# Nanobody mutations against a Rhodobium HotDog domain protein

The target is an acyl-CoA thioesterase-like N-terminal HotDog domain-containing protein from Rhodobium, possibly a single domain of it: MTVCLPELERANDLLAASPFAHWLRTEAVEAHGRIAVRMHVDEHHIGNPFLRAVQGGIVASLMDYAASLTLSLYLGRAELLRPLSVNVSYLRSVRDRDCLADAQIVRLGRRVATLTTRAWQDDAEKPCAVSQYTFVLS

The starting binder is a 116-residue nanobody: EVQLVESGGGLVQAGGSLRLFCAASGFIFNVILSAWLRQAPGKRREWVALIASDGIIEYADSVKDRFTISRDNAKNTVSLQMNSLKPEDTAIYFCARFLFGGAELWGQGTQVTVSS

Folding the sequences together gives this model.
């Protein structure tokens, strides 16, 4: 199933409301048949200026928005949901170029949702980071 | 536990000025971004000004050149100077701080009403 234009537009409306998503230089895009968040890497994302690597906390924030956006769109929420907890694994350095993240709903209960996310630059099958997010829905 | 509290809101005539303050009840380390947002009746909440730890300051187009965000680290406050106020600036104004790792702190909001 492909992402329709109204869903992508709604995704970008949700991101545009966040000053932090704006500062991160993010936008919602379609990738691999679903909504992804693209971050346009700039100097303020760089944590290791010698290696030109994005700060790990910034990578985690990108994945946070991917998970929050995916769940909020699925549930038809007017504002981005915020996660209760996260577990992040950093696999590769994120370099000074665009980074994308997407998420999948793994479990959706009445009170709790769990999502997995990945962040990548070149190949979504070789992510730079992966994470699990838990949301409280009530 | 740290709380954000807004103050300085009120009723003002169009063309007037107001200064909002956002105070934190304690120290907050790892603040990446401080922002002011507003929500007018029947509209979604929108950010109007931000100040990042790296010194970047940005404004929404609707308030550019009229609003000024500033930070006083000694008093642990962020303020918003609002000049040349218009009736469309009427809203509840919130301050927010965004922390490393995704945590967010929000104030309860302060009402600003601009009469024509």
């Amino acid at each position: 199933m492909t992402v329709c234009l109204p869903e992508l537009e709604r995704a970008n409306d949700l991101l545009a409301a966040s000053p932090f998503a704006h500062w991160l230089r993010t936008e919602a895009v379609e990738a691999h048949g679903r909504i992804a968040v693209r971050m346009h890497v700039d100097e303020h994302h760089i944590g290791n200026p010698f290696l030109r690597a994005v700060q790990g906390g910034i990578v985690a924030s990108l994945m946070d928005y991917a998970a929050s956006l995916t769940l909020s769109l699925y549930l038809g929420r007017a504002e981005l949901l915020r996660p209760l907890s996260v577990n992040v694994s950093y696999l590769r350095s994120v370099r000074d170029r665009d980074c994308l993240a997407d998420a999948q709903i793994v479990r959706l209960g009445r009170r709790v949702a769990t999502l997995t996310t990945r962040a990548w630059q070149d190949d979504a099958e070789k992510p730079c980071a992966v994470s699990q997010y838990t949301f409280v829905l009530s | 536990e740290v709380q954000l509290v807004e103050s300085g809101g009120g009723l003002v005539q169009a063309g007037g000025s107001l200064r909002l303050f956002c105070a934190a009840s304690g120290f907050i380390f790892n603040v990446i971004l401080s922002a002011w947002l507003r929500q007018a009746p029947g509209k979604r909440r929108e950010w109007v000004a931000l100040i990042a730890s790296d010194g970047i300051i940005e404004y929404a187009d609707s308030v550019k050149d009229r609003f000024t965000i500033s930070r006083d680290n000694a008093k642990n406050t962020v303020s918003l100077q609002m000049n040349s106020l218009k009736p469309e600036d009427t809203a509840i104004y919130f301050c927010a701080r965004f922390l490393f790792g995704g945590a967010e702190l929000w104030g309860q909001g302060t009402q600003v009403t601009v009469s024509s």

The site is mostly helical. It includes the target's hydrophobic Pro19, Phe20 and Trp23, with His22, His44, the stretch from Gln55 to Tyr65, and the charged loop residues Glu79 and Arg82. All three CDRs and part of the framework face it. Numbering is sequential along each chain and follows no antibody scheme.

Nothing here was measured, and all structures and effects are computed predictions. Each step is compared with the parent, the best design up to that point.

## 1. A52I

With A52I in CDR2, the nanobody is far less likely to bind, by the model. Ala52 rests against the target's Trp23, whereas the isoleucine variant cannot be placed reliably. There is probably too little room beside the indole for a branched side chain.

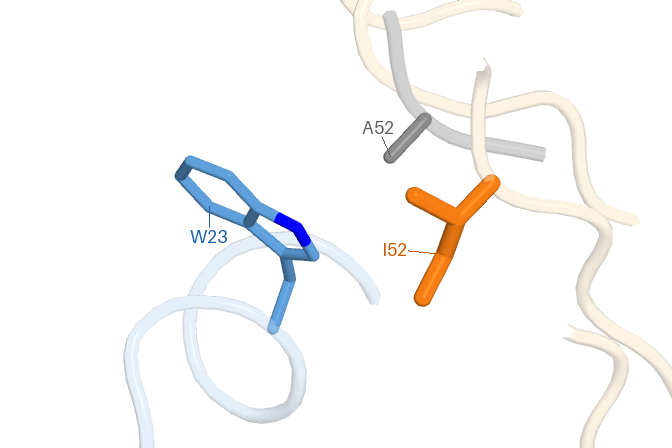
A52I beside the target's Trp23, with the old side chain in gray, the new one in orange and target residues in blue. Each close-up shows one of several predicted models, with close polar atoms joined by dashes; only those that persist from model to model count as bonds in the text.

## 2. D54P

D54P is expected to hurt. Asp54 in CDR2 only grazes the target's Trp23 and His44, and proline makes no consistent contact. So small a loss explains little, but proline's restricted backbone may distort the loop.

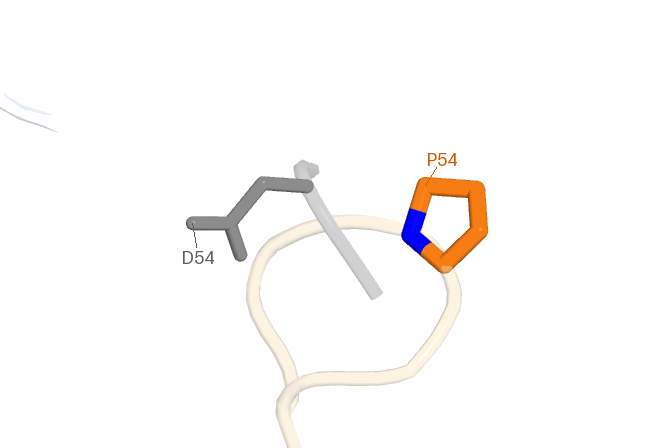
D54P with the old binder overlaid on the new pose and no target residue near enough to draw.

## 3. L33F

L33F makes binding much less likely, by the model. Leu33 in CDR1 nestles against the target's Pro19, Phe20 and Trp23, and with phenylalanine the predicted complex becomes uncertain. Both side chains are hydrophobic, so the ring's size and rigidity are the likelier problem.

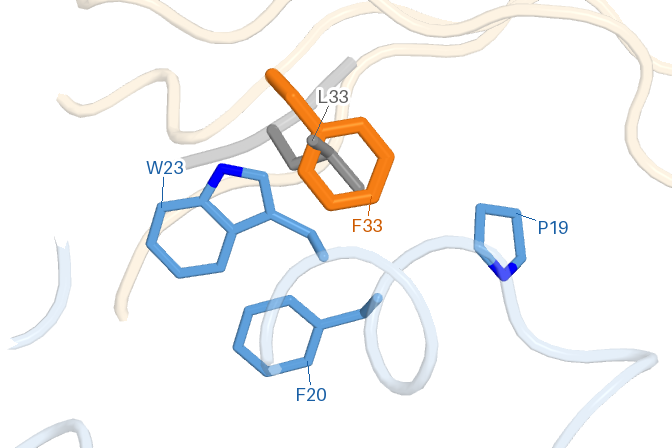
L33F with the target's Pro19, Phe20 and Trp23.

## 4. I32M

I32M is expected to make little difference, and the parent stays. Like Ile32, methionine lies against the target's Phe20 and Trp23, and it also reaches Ile58. This CDR1 position seems to accept either aliphatic shape, though the longer reach brings no clear gain.

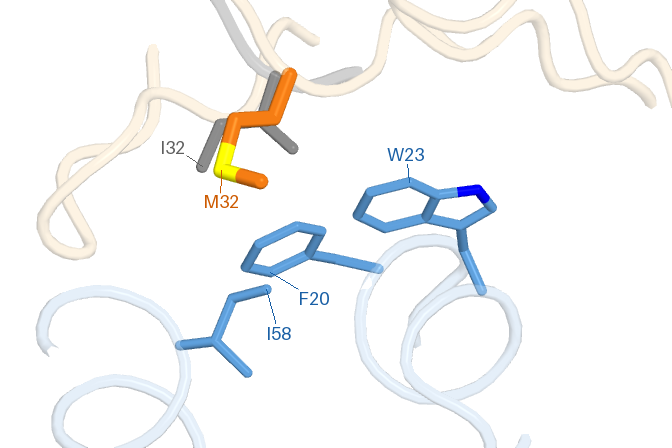
I32M with the target's Phe20, Trp23 and Ile58.

## 5. F100S

F100S leaves the predicted chance of binding about the same and is not adopted. Phe100 in CDR3 leans on the target's Gln55, while serine just brushes Gly57. In this parent, the ring appears to contribute little.

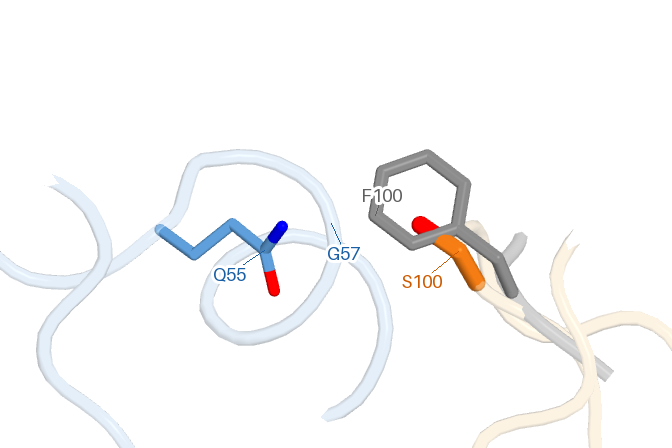
F100S with the target's Gln55 and Gly57.

## 6. A52W

A52W is expected to hurt badly. The binder's largest possible side chain replaces the methyl group that meets the target's Trp23, and no dependable binding mode emerges. Together with A52I, this suggests a tight space that suits a small residue.

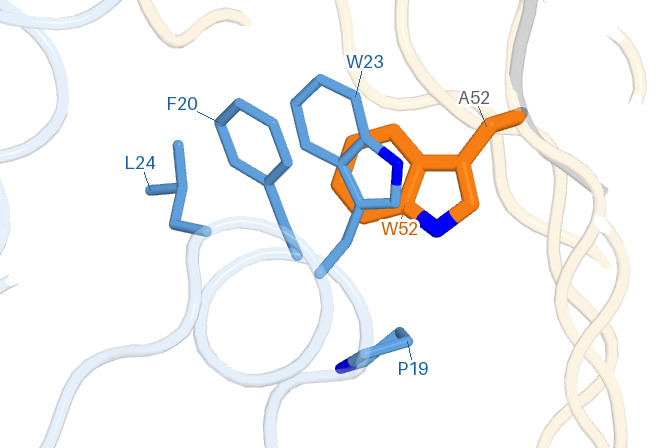
A52W overlaid on the parent's pose, with the target's Pro19, Phe20, Trp23 and Leu24.

## 7. L50A

The model rates L50A far less likely to bind. Leu50 in CDR2 covers the target's Pro19, and the alanine variant has no trustworthy placement. Shortening the side chain probably leaves a gap against the proline ring, so too little bulk can also be costly on this patch.

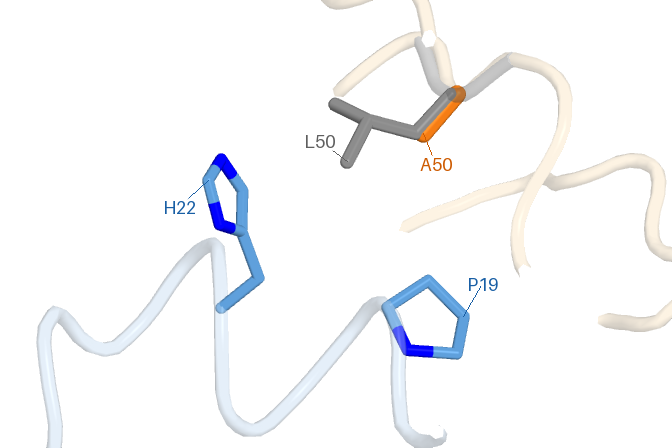
L50A overlaid on the parent's pose, with the target's Pro19 and His22.

## 8. E104I

A large setback is expected from E104I. Glu104 in CDR3 lies along the target's Arg82 and forms a salt bridge with it. Isoleucine keeps the contact but cannot pair with the charge, which probably accounts for the loss. New contacts from the binder's Asp54 and Ile56 to the target's Trp23 do not compensate.

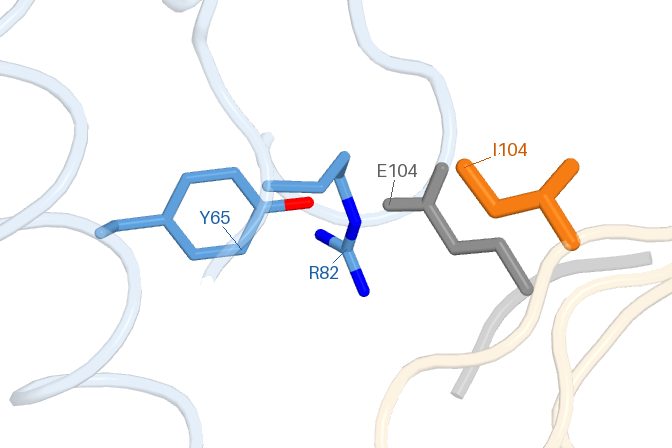
E104I with the target's Tyr65 and Arg82.

## 9. G102L

G102L is expected to help, and this design becomes the parent. Gly102 in CDR3 only skims the target's Asp64 and Arg82. Leucine settles against Asp64, Tyr65 and Pro83, and its backbone hydrogen bonds to Arg82, so it plausibly fills unused space. The binder's Asp54 and Ile56 also gain contact with the target's Trp23.

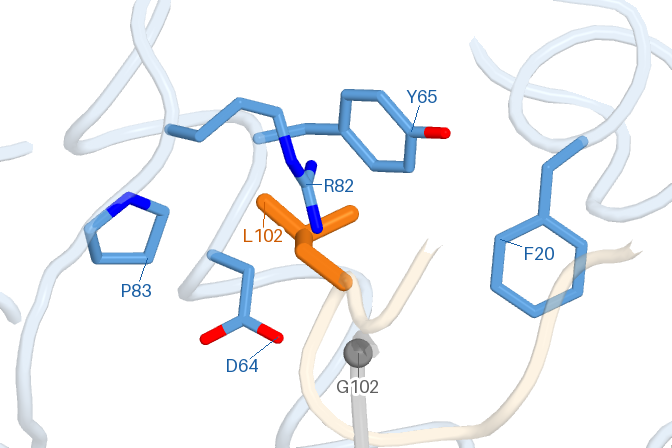
G102L with the target's Phe20, Asp64, Tyr65, Arg82 and Pro83.

## 10. L33Y

L33Y leaves the nanobody far less likely to bind, by the model. Leucine's fit against the target's Pro19, Phe20 and Trp23 gives way to an unreliable complex. Tyrosine fares as phenylalanine does, which points to aromatic bulk more than to the hydroxyl.

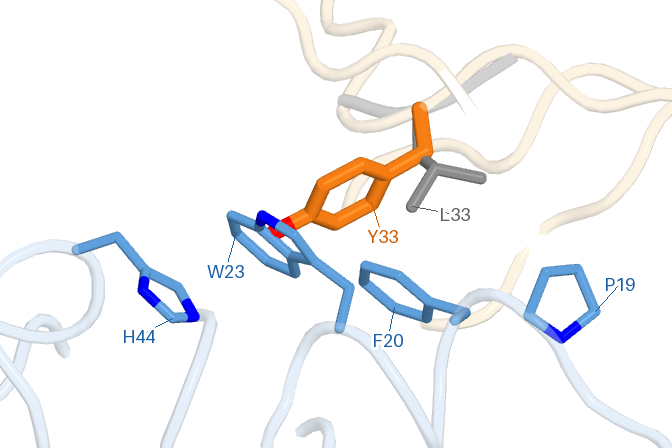
L33Y overlaid on the parent's pose, with the target's Pro19, Phe20, Trp23 and His44.

## 11. A35V + L50S + L102I + E104Y

A35V + L50S + L102I + E104Y is expected to hurt severely. In the parent, Ala35 and Leu50 meet the target's Pro19, Leu102 sits by Tyr65, and Glu104 pairs with Arg82. The variant cannot be positioned with confidence. Shrinking residue 50 and removing the charge at 104 echo earlier losses, but no single mutation can be blamed.

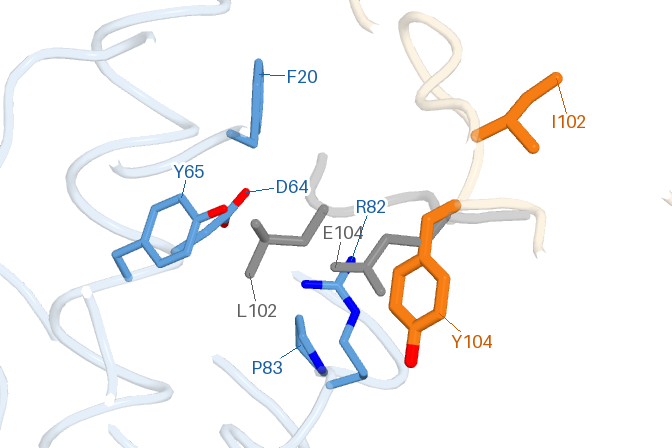
L102I + E104Y overlaid on the parent's pose, with the target's Phe20, Asp64, Tyr65, Arg82 and Pro83.

## 12. A35V + L50I + F98P + E104I

By the model, A35V + L50I + F98P + E104I is also much less likely to bind. It alters the binder's Ala35, Leu50 and Phe98, all neighbors of the target's Pro19, and removes the acid that pairs with Arg82. No credible complex results. E104I is damaging alone in step 8, so the individual effects of the others remain open.

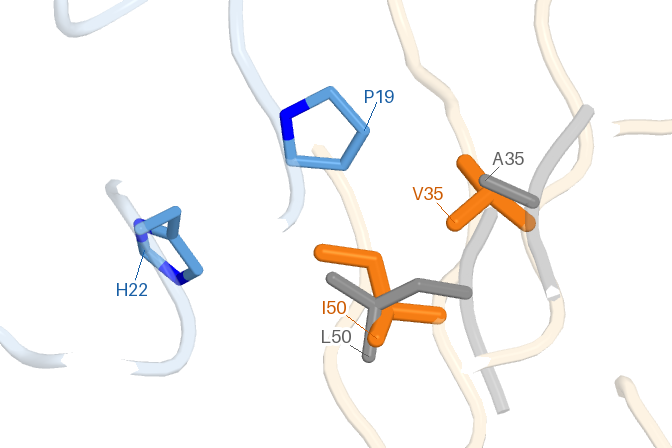
L50I + A35V with the target's Pro19 and His22.

## 13. E58D

E58D makes the nanobody more likely to bind, by the model, and is carried forward. Glu58 in CDR2 presses against the target's His22 and hydrogen bonds to it, while the shorter aspartate keeps only the hydrogen bond. The binder's Arg44 also no longer sits near the target's Arg10. Better bond geometry or reduced charge repulsion could explain the gain.

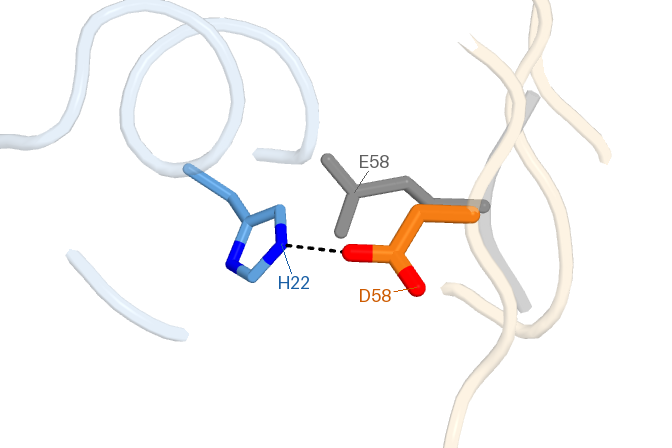
E58D with the target's His22.

## 14. F100L

F100L is expected to hurt. In the current parent, Phe100 reaches the target's Phe20, Gln55, Gly57 and Ile58, while leucine holds no lasting contact. The ring is more engaged here than in step 5, which may be why replacing it now has a cost.

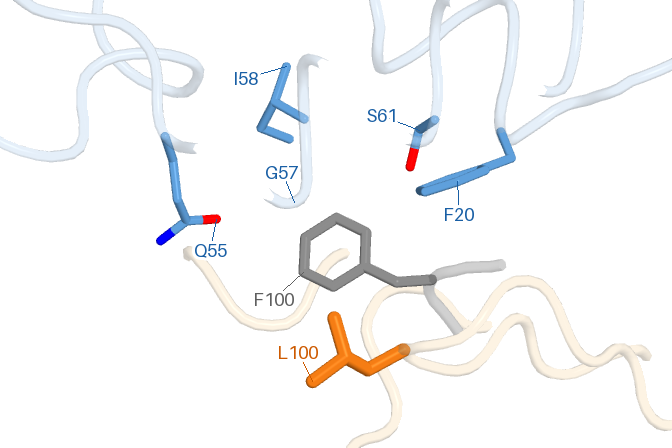
F100L with the target's Phe20, Gln55, Gly57, Ile58 and Ser61.

## 15. L102G

The reversion L102G lowers the modelled likelihood of binding. Leucine's contacts with the target's Asp64, Tyr65 and Pro83 dwindle to a faint one with Asp64. The binder's Phe100 also loses the target's Phe20, and its Arg44 again approaches Arg10. In this version of CDR3, Leu102 seems to support the neighboring loop as well as add surface.

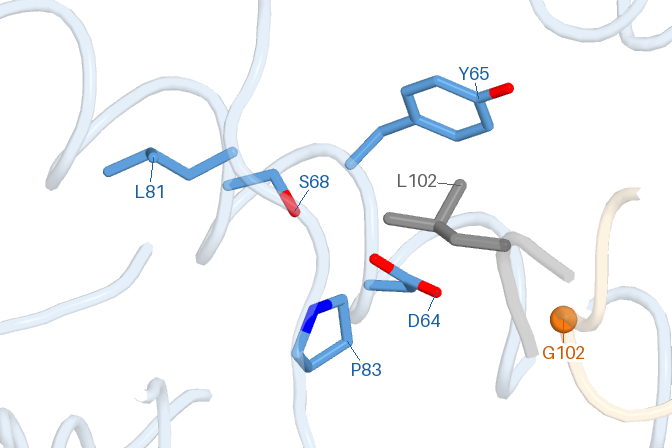
L102G with the target's Asp64, Tyr65, Ser68, Leu81 and Pro83.

## 16. F29P

No real change is expected from F29P, so the parent is retained. Neither phenylalanine nor proline at this CDR1 position engages the target consistently, which fits the neutral result.

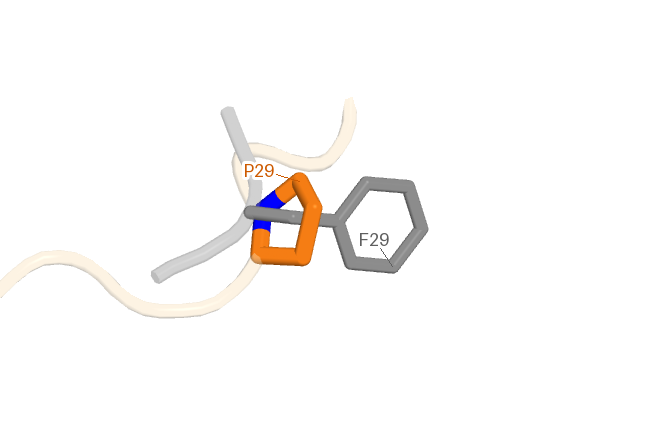
F29P, with no target residue near enough to draw.

## 17. F29P + F100L + L102G + A103G

F29P + F100L + L102G + A103G is expected to help, and all four mutations are kept. The binder's Pro29 stays off the target, and Leu100 lies against the target's Gly57 and Ile58. Gly102 gives up leucine's contacts and only skims Ser61 and Asp64, while Gly103 brushes Arg82, where alanine had no regular contact. The unchanged Gly101 now hydrogen bonds through its backbone to the target's Ser61 and to the backbone of Gly57.

F100L and L102G are each unfavorable alone, so the effects are not additive. A run of glycines may let CDR3 lie closer to the helix. A103G is never tested alone, and the gain can be credited only to the combination.

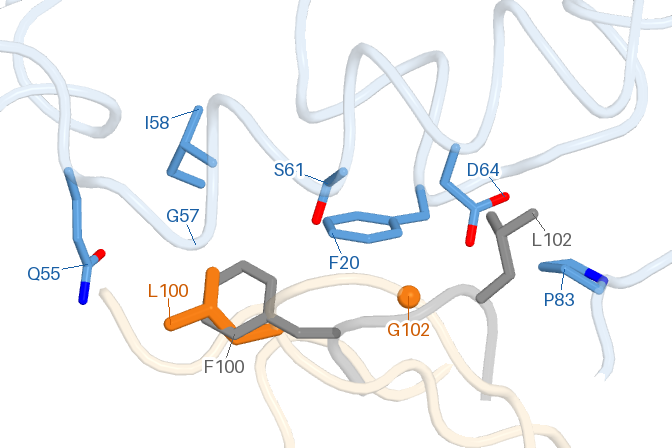
F100L + L102G with the target's Phe20, Gln55, Gly57, Ile58, Ser61, Asp64 and Pro83.

## Final design

The best design overall comes from step 17: EVQLVESGGGLVQAGGSLRLFCAASGFIPNVILSAWLRQAPGKRREWVALIASDGIIDYADSVKDRFTISRDNAKNTVSLQMNSLKPEDTAIYFCARFLLGGGELWGQGTQVTVSS

It differs from the start by F29P + E58D + F100L + A103G, with position 102 back to glycine. By the model, it is far more likely to bind than the starting nanobody, and its interface is predicted with confidence.

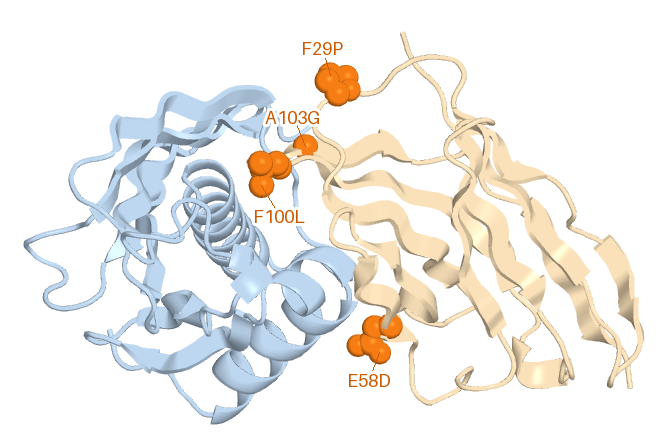
The final complex, with the target in pale blue, the binder in pale orange and side chains that differ from the start as orange spheres.

## What the predictions favor

The predictions favor a closely fitted hydrophobic surface over the target's Pro19, Phe20 and Trp23. The binder does best with leucine at 33 and 50 and a small residue at 52, while 32 accepts isoleucine or methionine. Its Ala35, Trp47, Ile56 and Phe98 complete this surface, though none is varied alone.

Around that core, the model prefers an acid at binder position 104 for the target's Arg82, and aspartate over glutamate at 58 for His22. The binder's Arg45 retains an untested salt bridge to the target's Glu79. CDR3 has two favorable arrangements: Phe100 with Leu102 against the target's Tyr65 and Pro83, or, better, Leu100 followed by glycines, with backbone hydrogen bonds to Gly57 and Ser61.

The changes to avoid, by these predictions, are aromatic rings at 33, bulk at 52, a shortened side chain at 50, proline at 54 and loss of the charge at 104. Positions 100 to 103 are best judged together, since a mutation that hurts alone can belong to a better loop.